Side-chain swaps in an antibody Fv directed at the MRH domain of glucosidase 2 subunit beta

The target was the MRH domain of human glucosidase 2 subunit beta: SQCYELTTNEYVYRLCPFKLVSQKPKLGGSPTSLGTWGSWIGPDHDKFSAMKYEQGTGCWQGPNRSTTVRLLCGKETMVTSTTEPSRCEYLMELMTPAACPE

The starting Fv, numbered sequentially along each chain, was: VH: QVQLQQSGPRLVRPSQTLSLTCAISGDSISSTSAAWSWIRQSPSRGLEWLGRTLYRSSFRNDYAVSVKSRITVNPDTSRNQFTLQLNSVTPEDTALYYCARLDIPRPGDPNVKVYWGQGTLVTVSS VL: QSALTQPASVSGSPGQSITISCTGTSSDIGRFNQPSWYQQHPDKAPKVLLYEVNTRPSGVSSRFSGSKSGNTASLTISGLQAEDQADYHCSSRTTNNTYVFGGGTKLTVL

Computed backbone of the complex, before any changes:
Amino acid sequence: SQCYELTTNEYVYRLCPFKLVSQKPKLGGSPTSLGTWGSWIGPDHDKFSAMKYEQGTGCWQGPNRSTTVRLLCGKETMVTSTTEPSRCEYLMELMTPAACPE
Amino acid sequence: QVQLQQSGPRLVRPSQTLSLTCAISGDSISSTSAAWSWIRQSPSRGLEWLGRTLYRSSFRNDYAVSVKSRITVNPDTSRNQFTLQLNSVTPEDTALYYCARLDIPRPGDPNVKVYWGQGTLVTVSS
Amino acid sequence: QSALTQPASVSGSPGQSITISCTGTSSDIGRFNQPSWYQQHPDKAPKVLLYEVNTRPSGVSSRFSGSKSGNTASLTISGLQAEDQADYHCSSRTTNNTYVFGGGTKLTVL
Repeated sequence: SQCYELTTNEYVYRLCPFKLVSQKPKLGGSPTSLGTWGSWIGPDHDKFSAMKYEQGTGCWQGPNRSTTVRLLCGKETMVTSTTEPSRCEYLMELMTPAACPE
Repeated sequence: QVQLQQSGPRLVRPSQTLSLTCAISGDSISSTSAAWSWIRQSPSRGLEWLGRTLYRSSFRNDYAVSVKSRITVNPDTSRNQFTLQLNSVTPEDTALYYCARLDIPRPGDPNVKVYWGQGTLVTVSS
Repeated sequence: QSALTQPASVSGSPGQSITISCTGTSSDIGRFNQPSWYQQHPDKAPKVLLYEVNTRPSGVSSRFSGSKSGNTASLTISGLQAEDQADYHCSSRTTNNTYVFGGGTKLTVL
């Protein structure tokens, strides 16, 4: 139910777990969907290590935006980075106690 | 400089398959920055977007509804080219065919580039 | 039958502003912020003027601007010049992740 934000020079990125990833221009404007909750896509031995958000707003001439969220062990829940390794495909890192080994 | 060189027949008989090739220089067909498209133009229907291929871990294709049952776009990484195959052509498929490379924009950078092949006028008639 | 409706022709005098409309449906222009505009001179391939409603690539004059309201996109050319005489094509993304074009508009500069 809680959302987490990362502010960069140009955008505020927002992750609402199991709902939506979005970006909003820092200087104002409407948010753009980077994907809605899809599925867990971690490898077979660590399935819950990555989330996939899909069917976001399409890029001109490109795919619909999507985001992979990698979960990393941390003491607090926070988004620590967001990158766009391929145009319109985003990689976000979320630290969370939920990702720590027991 | 990116250049797109088209080749293929200029006359095709009805019911046959139209096959055109677009050879790429100055870029890779596996570029994740690009959409590789086929667009045609006729006096009666103007410009028509036919389909595209783009690369994300594998090639993904999207085709216009009007030709979806007849079209295939084939990327070829070894030859750095992509082809259009349009089956079961009729005289309504007579058009000037272009291949094109369209940039997929990145956030905060409005500068996109669009490169076109030289165009191939294909006539479909008996 | 083009998927998007444009007027067949428009005209204007040097220095004037003109607007070209492009009307689609709730499944294309009405749904996505993806209208784009192309300029085409005789015997040349189209050149992109605007994409994503009003985003202008480098090298395109600020005299070209775009807007969208409901199912209609508009291209406005201010300070009309003789070299603006050309065909203008609108395009939009559809719900099927494909693109459609309008029928084109011939602009005559008188």

All structures and binding outcomes described here were predicted by computation, and none came from an assay.

Given heavy R60Y, light N33D and light Q34N in the first trial, the binder was predicted to bind about as well as before. Heavy R60 lost its salt bridge to target E89, and the shorter light N34 gave up the glutamine's contact with target W60 and hydrogen bond to the target G58 backbone. Light position 33 made no lasting contact in either form. New contacts, including a hydrogen bond from light S36 to target W60, may have compensated. The starting design remained the current lead.

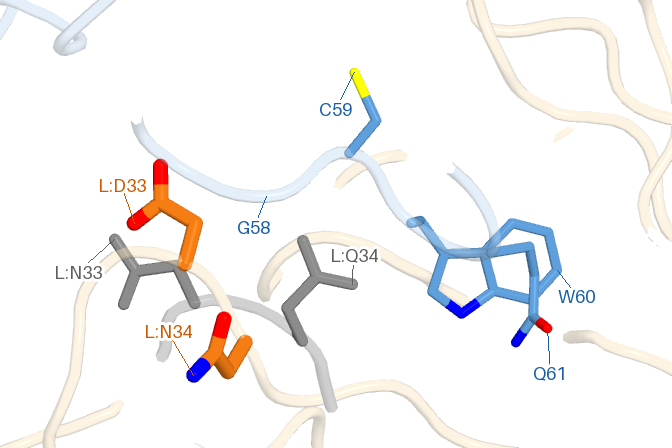
Light Q34N and N33D are shown near target G58 to Q61, with old side chains in gray, new ones in orange and target residues in blue. Each close-up shows one of several predicted models, with close polar atoms joined by dashes; the description keeps to bonds found in a majority of the models.

Following light R93H in the second trial, the modelled complex showed greatly impaired binding. In CDR-L3, the arginine had rested against target G58 and hydrogen-bonded to target N64 and the backbone of target C59 and G62. The variant could not be placed reliably, so its contacts were unknown, although a short, mostly neutral histidine would be unlikely to span that network.

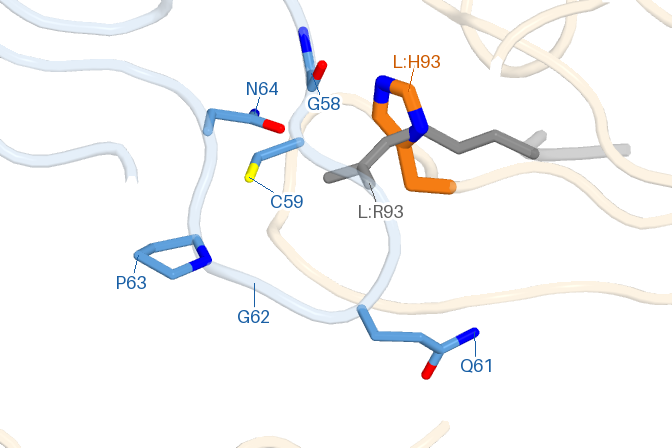
Light R93H is shown with target G58, C59, G62 and N64.

With light R93L, the third trial's variant was expected to fall short of the current lead. Leucine touched target N64 but could supply none of the arginine's hydrogen bonds. The binder shifted, and heavy R52 and L54 lost their hold on target G62, suggesting that light R93 helped to position both chains.

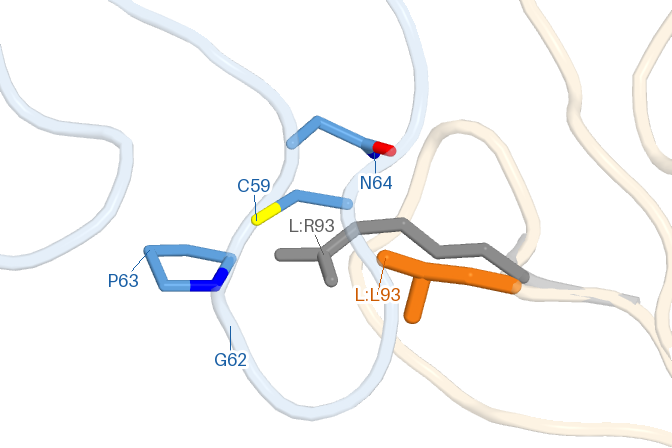
Light R93L is shown near target C59, G62, P63 and N64, with the old binder laid onto the new pose.

The fourth trial introduced heavy R56K, heavy L102Y and light Y51F, and predicted binding became tighter. In CDR-H2, heavy K56 lost the arginine's salt bridge to target E89 but still touched that residue, kept the bond to the target R87 backbone, and added contact with target P63 and a hydrogen bond to target S86. Heavy Y102 in CDR-H3 and light F51 in the framework lay against target W60, as their predecessors had, and aromatic rings plausibly suited its broad indole. Heavy T32 also gained a backbone hydrogen bond with target R87. This trial could not apportion the credit, and all three swaps entered the current lead.

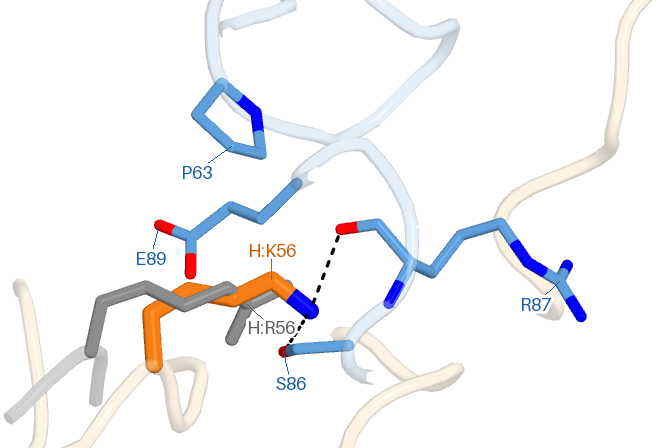
Heavy R56K is shown with target P63, S86, R87 and E89.

With light R93N, the fifth trial's binder ranked far below the current lead in predicted binding. Asparagine kept a hydrogen bond to target N64 and touched target G58, but the bonds to the backbone of target C59 and G62 disappeared. Polarity alone seemed insufficient without the reach of arginine.

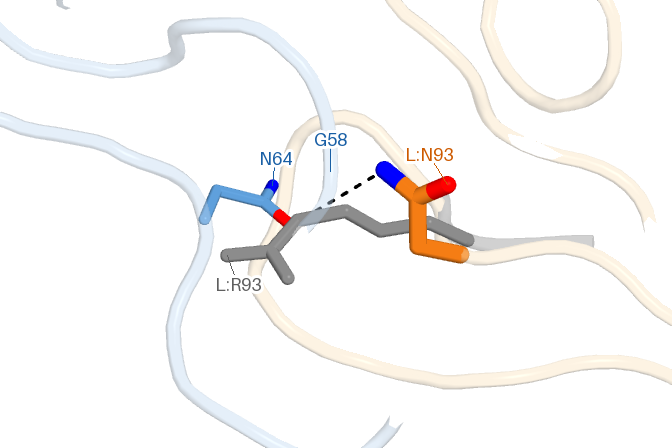
Light R93N is shown with target G58 and N64, the old binder superposed on the new pose.

For heavy K56S, heavy I104H and light Y99E in the sixth trial, the computed verdict was worse binding. Heavy S56 hydrogen-bonded to target E89 but gave up target P63, S86 and R87. In CDR-H3, heavy H104 exchanged contact with target Q61 and G62 for target W60 and C88, and lost the backbone hydrogen bond to target R87. Light E99 still touched target Q61 but no longer bonded to its backbone. Any of these changes could have contributed.

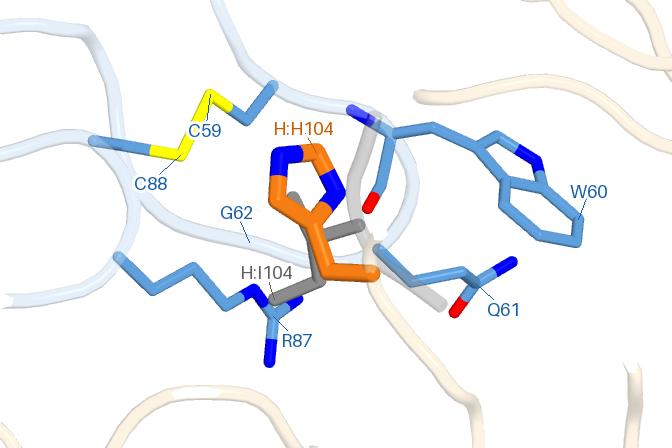
Heavy I104H is shown with target C59 to G62, R87 and C88.

Given heavy S33Q in the seventh trial, the binder was predicted to bind slightly better. This CDR-H1 position lay against target R87 both before and after the swap. The longer glutamine may have fitted the arginine more closely, but the contacts offered no clear explanation. The swap was carried forward.

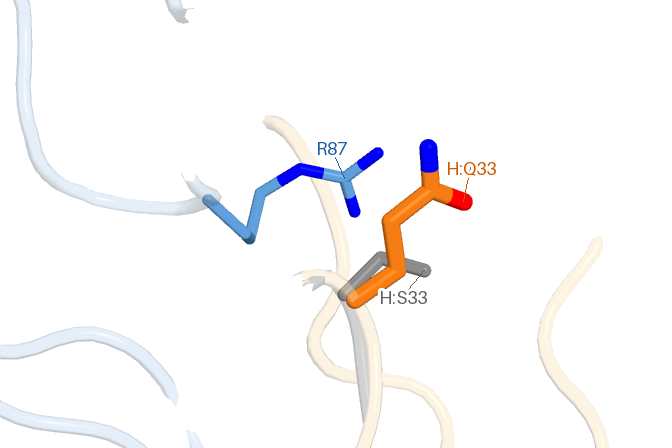
Heavy S33Q is shown beside target R87.

Following the reversion heavy Y102L in the eighth trial, the modelled complex showed impaired binding. Leucine touched target W60 and Q61 as tyrosine had, but heavy Q33 lost target R87, and heavy P107 lost target Q23 and T32. The larger ring may therefore have supported contacts elsewhere in this design, and the current lead kept it.

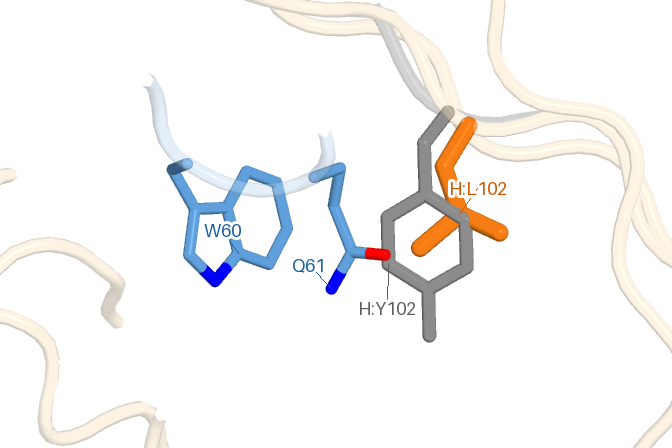
Heavy Y102L is shown with target W60 and Q61.

With heavy P107I, the ninth trial's variant was expected to surpass the current lead by a small margin. This CDR-H3 position retained its backbone hydrogen bond to target Y11 and its contacts with target Q23, T32 and R65, while isoleucine also settled against target Y11. The added nonpolar contact with an aromatic residue could account for the modest gain, and the variant became the current lead.

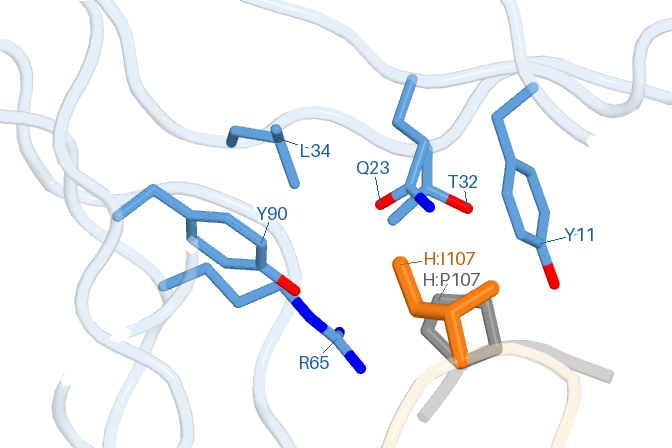
Heavy P107I is shown among target Y11, Q23, T32 and R65.

The tenth trial introduced heavy Q33D, and predicted binding held steady. Aspartate stayed against target R87 and formed a salt bridge with it, while heavy L54 lost target G62 and P63. Surface charge pairs often repay little more than the cost of displacing water, which may have applied here. The swap was not retained.

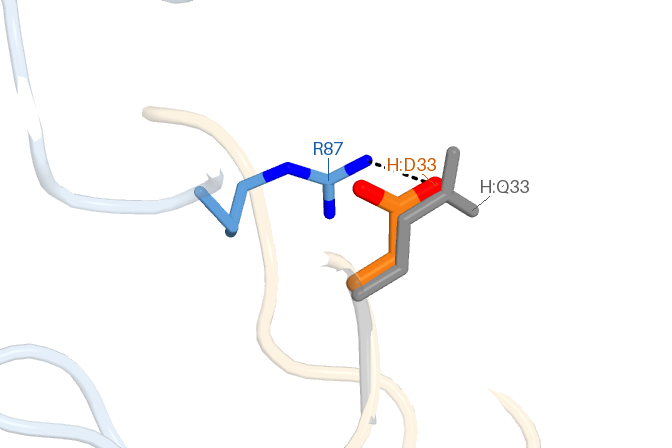
Heavy Q33D is shown beside target R87.

With light S36T, the eleventh trial's binder ranked alongside the current lead in predicted binding. Threonine preserved the CDR-L1 contact with target W60 and added a hydrogen bond to it, but light Q34 lost its bond to the target C59 backbone. Either small hydroxyl side chain appeared acceptable, and serine stayed.

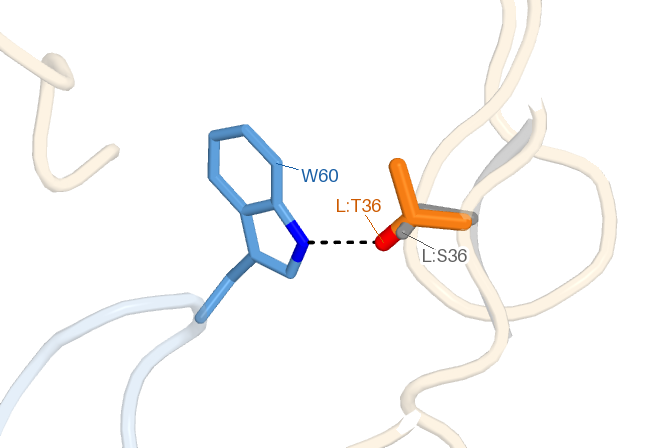
Light S36T is shown next to target W60.

For heavy R52S, I107W and V112M in the twelfth trial, the computed verdict was slightly worse binding. Heavy S52 lacked the arginine's hydrogen bond to the target Q61 backbone. Heavy W107 extended to target K24 and P25 and hydrogen-bonded to target T32, and heavy M112 pressed against target W60, which valine had only grazed. This added surface apparently did not offset the losses, which included contacts of heavy Q33 and L54, although no single swap could be blamed.

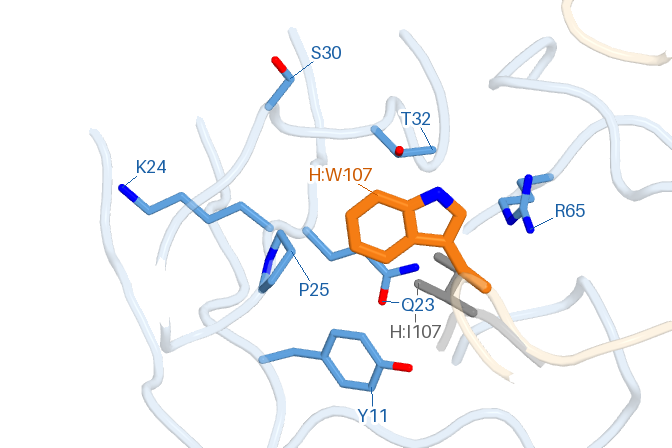
Heavy I107W is shown with target Y11, Q23, K24, P25, T32 and R65.

Given heavy T32N in the thirteenth trial, the binder was predicted to bind much as before. In CDR-H1, asparagine kept the contact with target S86 and added a hydrogen bond to the target P85 backbone. The link to target R87 also survived, and because it joined backbone to backbone, the side chain may have mattered little. Threonine remained in the current lead.

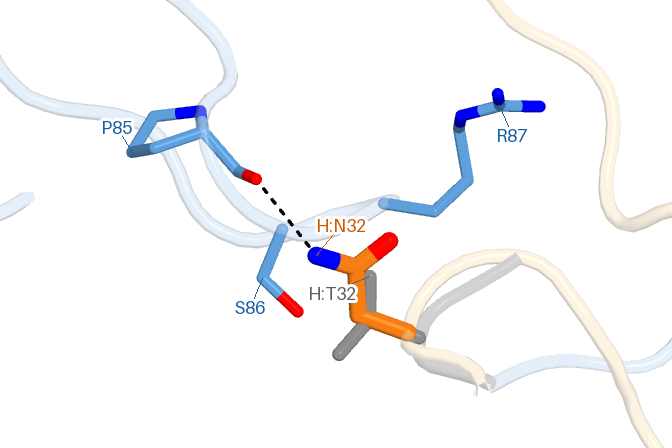
Heavy T32N is shown with target P85, S86 and R87.

Following heavy Y102L in the fourteenth trial, now in a design carrying heavy I107, the modelled complex showed essentially unchanged binding. Leucine again touched target W60 and Q61, but this time heavy positions 33 and 107 kept their contacts. The advantage of tyrosine thus seemed to depend on the rest of the loop, perhaps on whether proline or isoleucine occupied heavy position 107. Tyrosine was kept.

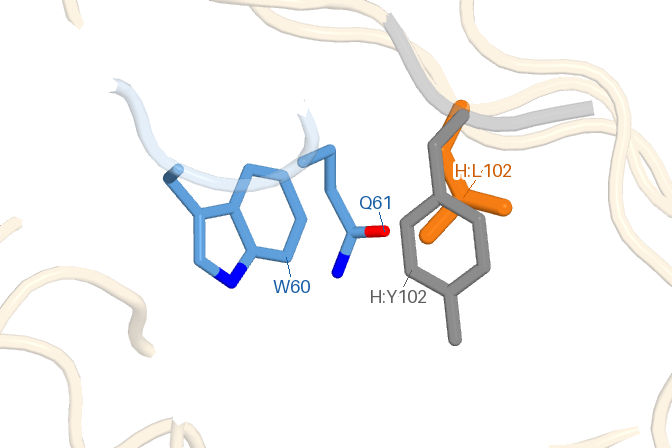
Heavy Y102L is shown against target W60 and Q61.

With light R93Y, the fifteenth trial's variant was expected to fall far short of the current lead. Tyrosine lay against target T57 and G58 and bonded to the latter's backbone, but the hydrogen bonds to target C59, G62 and N64 were gone. Heavy T32 also lost target S86 and R87. Together with histidine, leucine and asparagine, this suggested that the site favored a long, flexible side chain able to donate several hydrogen bonds at once.

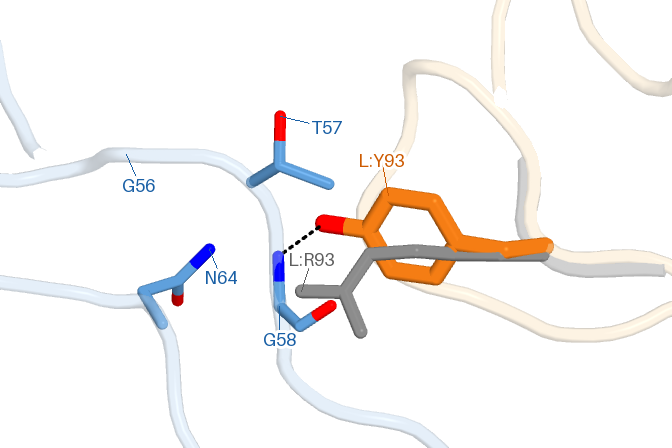
Light R93Y is shown near target G56, T57, G58 and N64, with the old binder laid onto the new pose.

The sixteenth trial introduced the reversion heavy K56R, and predicted binding stayed level. Arginine recovered the salt bridge to target E89 and kept the bond to the target R87 backbone, while giving up the lysine's contact with target P63 and hydrogen bond to target S86. This even exchange hinted that the fourth trial's gain owed more to the swaps around target W60, although the background had since changed. Lysine stayed.

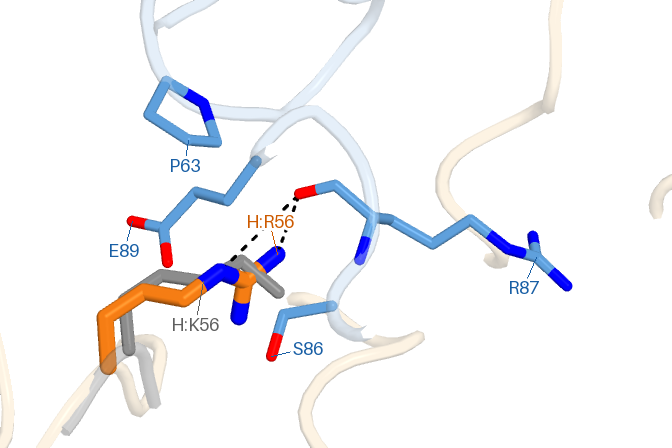
Heavy K56R is shown with target P63, S86, R87 and E89.

With heavy Q33D, heavy K56S and light Y99L, the seventeenth trial's binder ranked level with the current lead in predicted binding and did not replace it. Heavy D33 only brushed target R87, heavy S56 traded the lysine's contacts for a hydrogen bond to target E89, and light L99 scarcely reached target Q61. The thinner contacts did not explain the even result. Since heavy K56S was tolerated here, heavy I104H or light Y99E became the likelier cause of the sixth trial's decline.

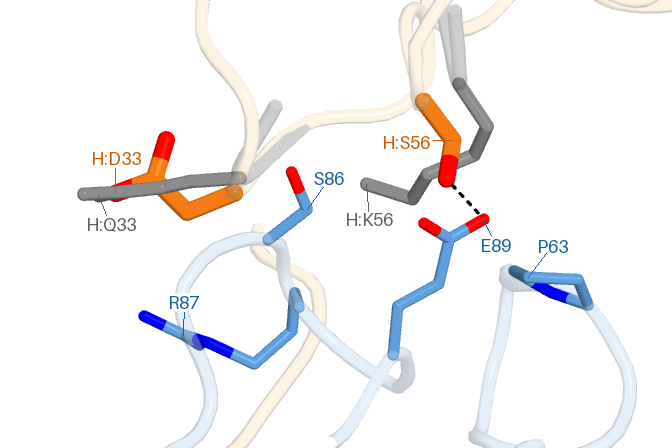
Heavy K56S and Q33D are shown with target P63, S86, R87 and E89.

For heavy I107T in the eighteenth trial, the computed verdict was steady binding. Threonine kept the backbone bond to target Y11 and still lay against target Y11 and Q23. It gave up close packing with target T32 and R65 but hydrogen-bonded to target Q23 and R65. This partly polar patch seemed to accept either kind of interaction, and isoleucine was retained.

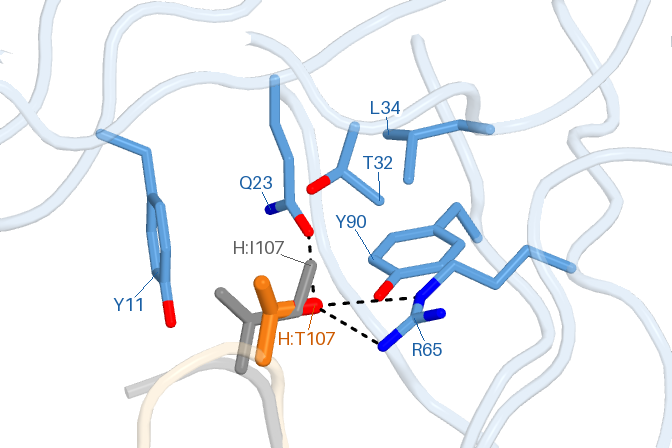
Heavy I107T is shown among target Y11, Q23, T32 and R65.

Given light Y99L alone in the nineteenth trial, the binder was predicted to bind about equally well. In CDR-L3, leucine lost the tyrosine's hydrogen bond to the target Q61 backbone and made only glancing contact with that residue. The bond appeared dispensable, or was offset by a new one from light S36 to target W60. The swap was not adopted.

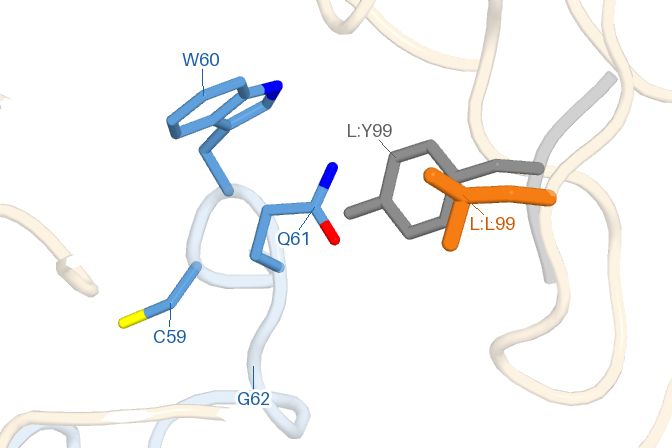
Light Y99L is shown with target C59, W60, Q61 and G62.

The best design overall was the one reached in the ninth trial, carrying heavy S33Q, R56K, L102Y and P107I with light Y51F. It was predicted to bind far better than the start, and its interface was modelled with confidence. Its sequence was: VH: QVQLQQSGPRLVRPSQTLSLTCAISGDSISSTQAAWSWIRQSPSRGLEWLGRTLYKSSFRNDYAVSVKSRITVNPDTSRNQFTLQLNSVTPEDTALYYCARYDIPRIGDPNVKVYWGQGTLVTVSS VL: QSALTQPASVSGSPGQSITISCTGTSSDIGRFNQPSWYQQHPDKAPKVLLFEVNTRPSGVSSRFSGSKSGNTASLTISGLQAEDQADYHCSSRTTNNTYVFGGGTKLTVL

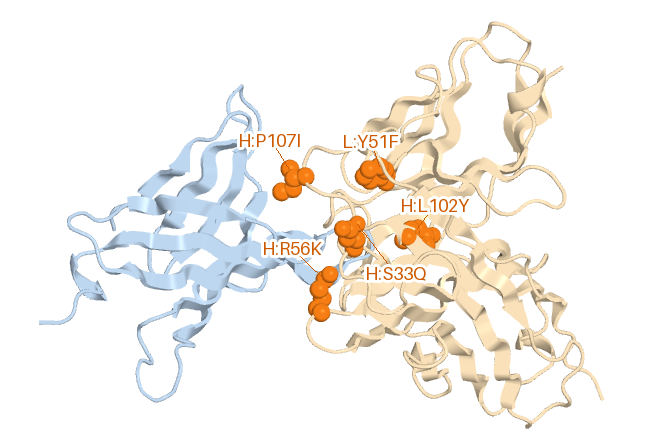
The whole final complex is shown with the target in pale blue, the binder in pale orange and the side chains that differ from the start as orange spheres.

The predictions most clearly favored arginine at light position 93, where it bonded to target N64 and the backbone of target C59 and G62. They also favored a largely nonpolar, aromatic enclosure for target W60, including heavy Y102 and light F51, although the tyrosine's benefit depended on context and the phenylalanine was never tested alone. Target R87 was held through backbone hydrogen bonds from heavy T32 and I104, with glutamine slightly preferred to serine at heavy position 33 and aspartate doing as well as glutamine. Near target Y11, heavy position 107 was best served by a branched residue of modest size, either isoleucine or threonine.

Heavy position 56 accepted lysine or arginine, light position 36 serine or threonine, and light position 99 tyrosine or leucine, and an extra salt bridge or hydrogen bond did not reliably improve predicted binding. The predictions argued against replacing light R93 and, less specifically, against the combinations containing heavy I104H with light Y99E, or heavy R52S with bulkier residues in CDR-H3.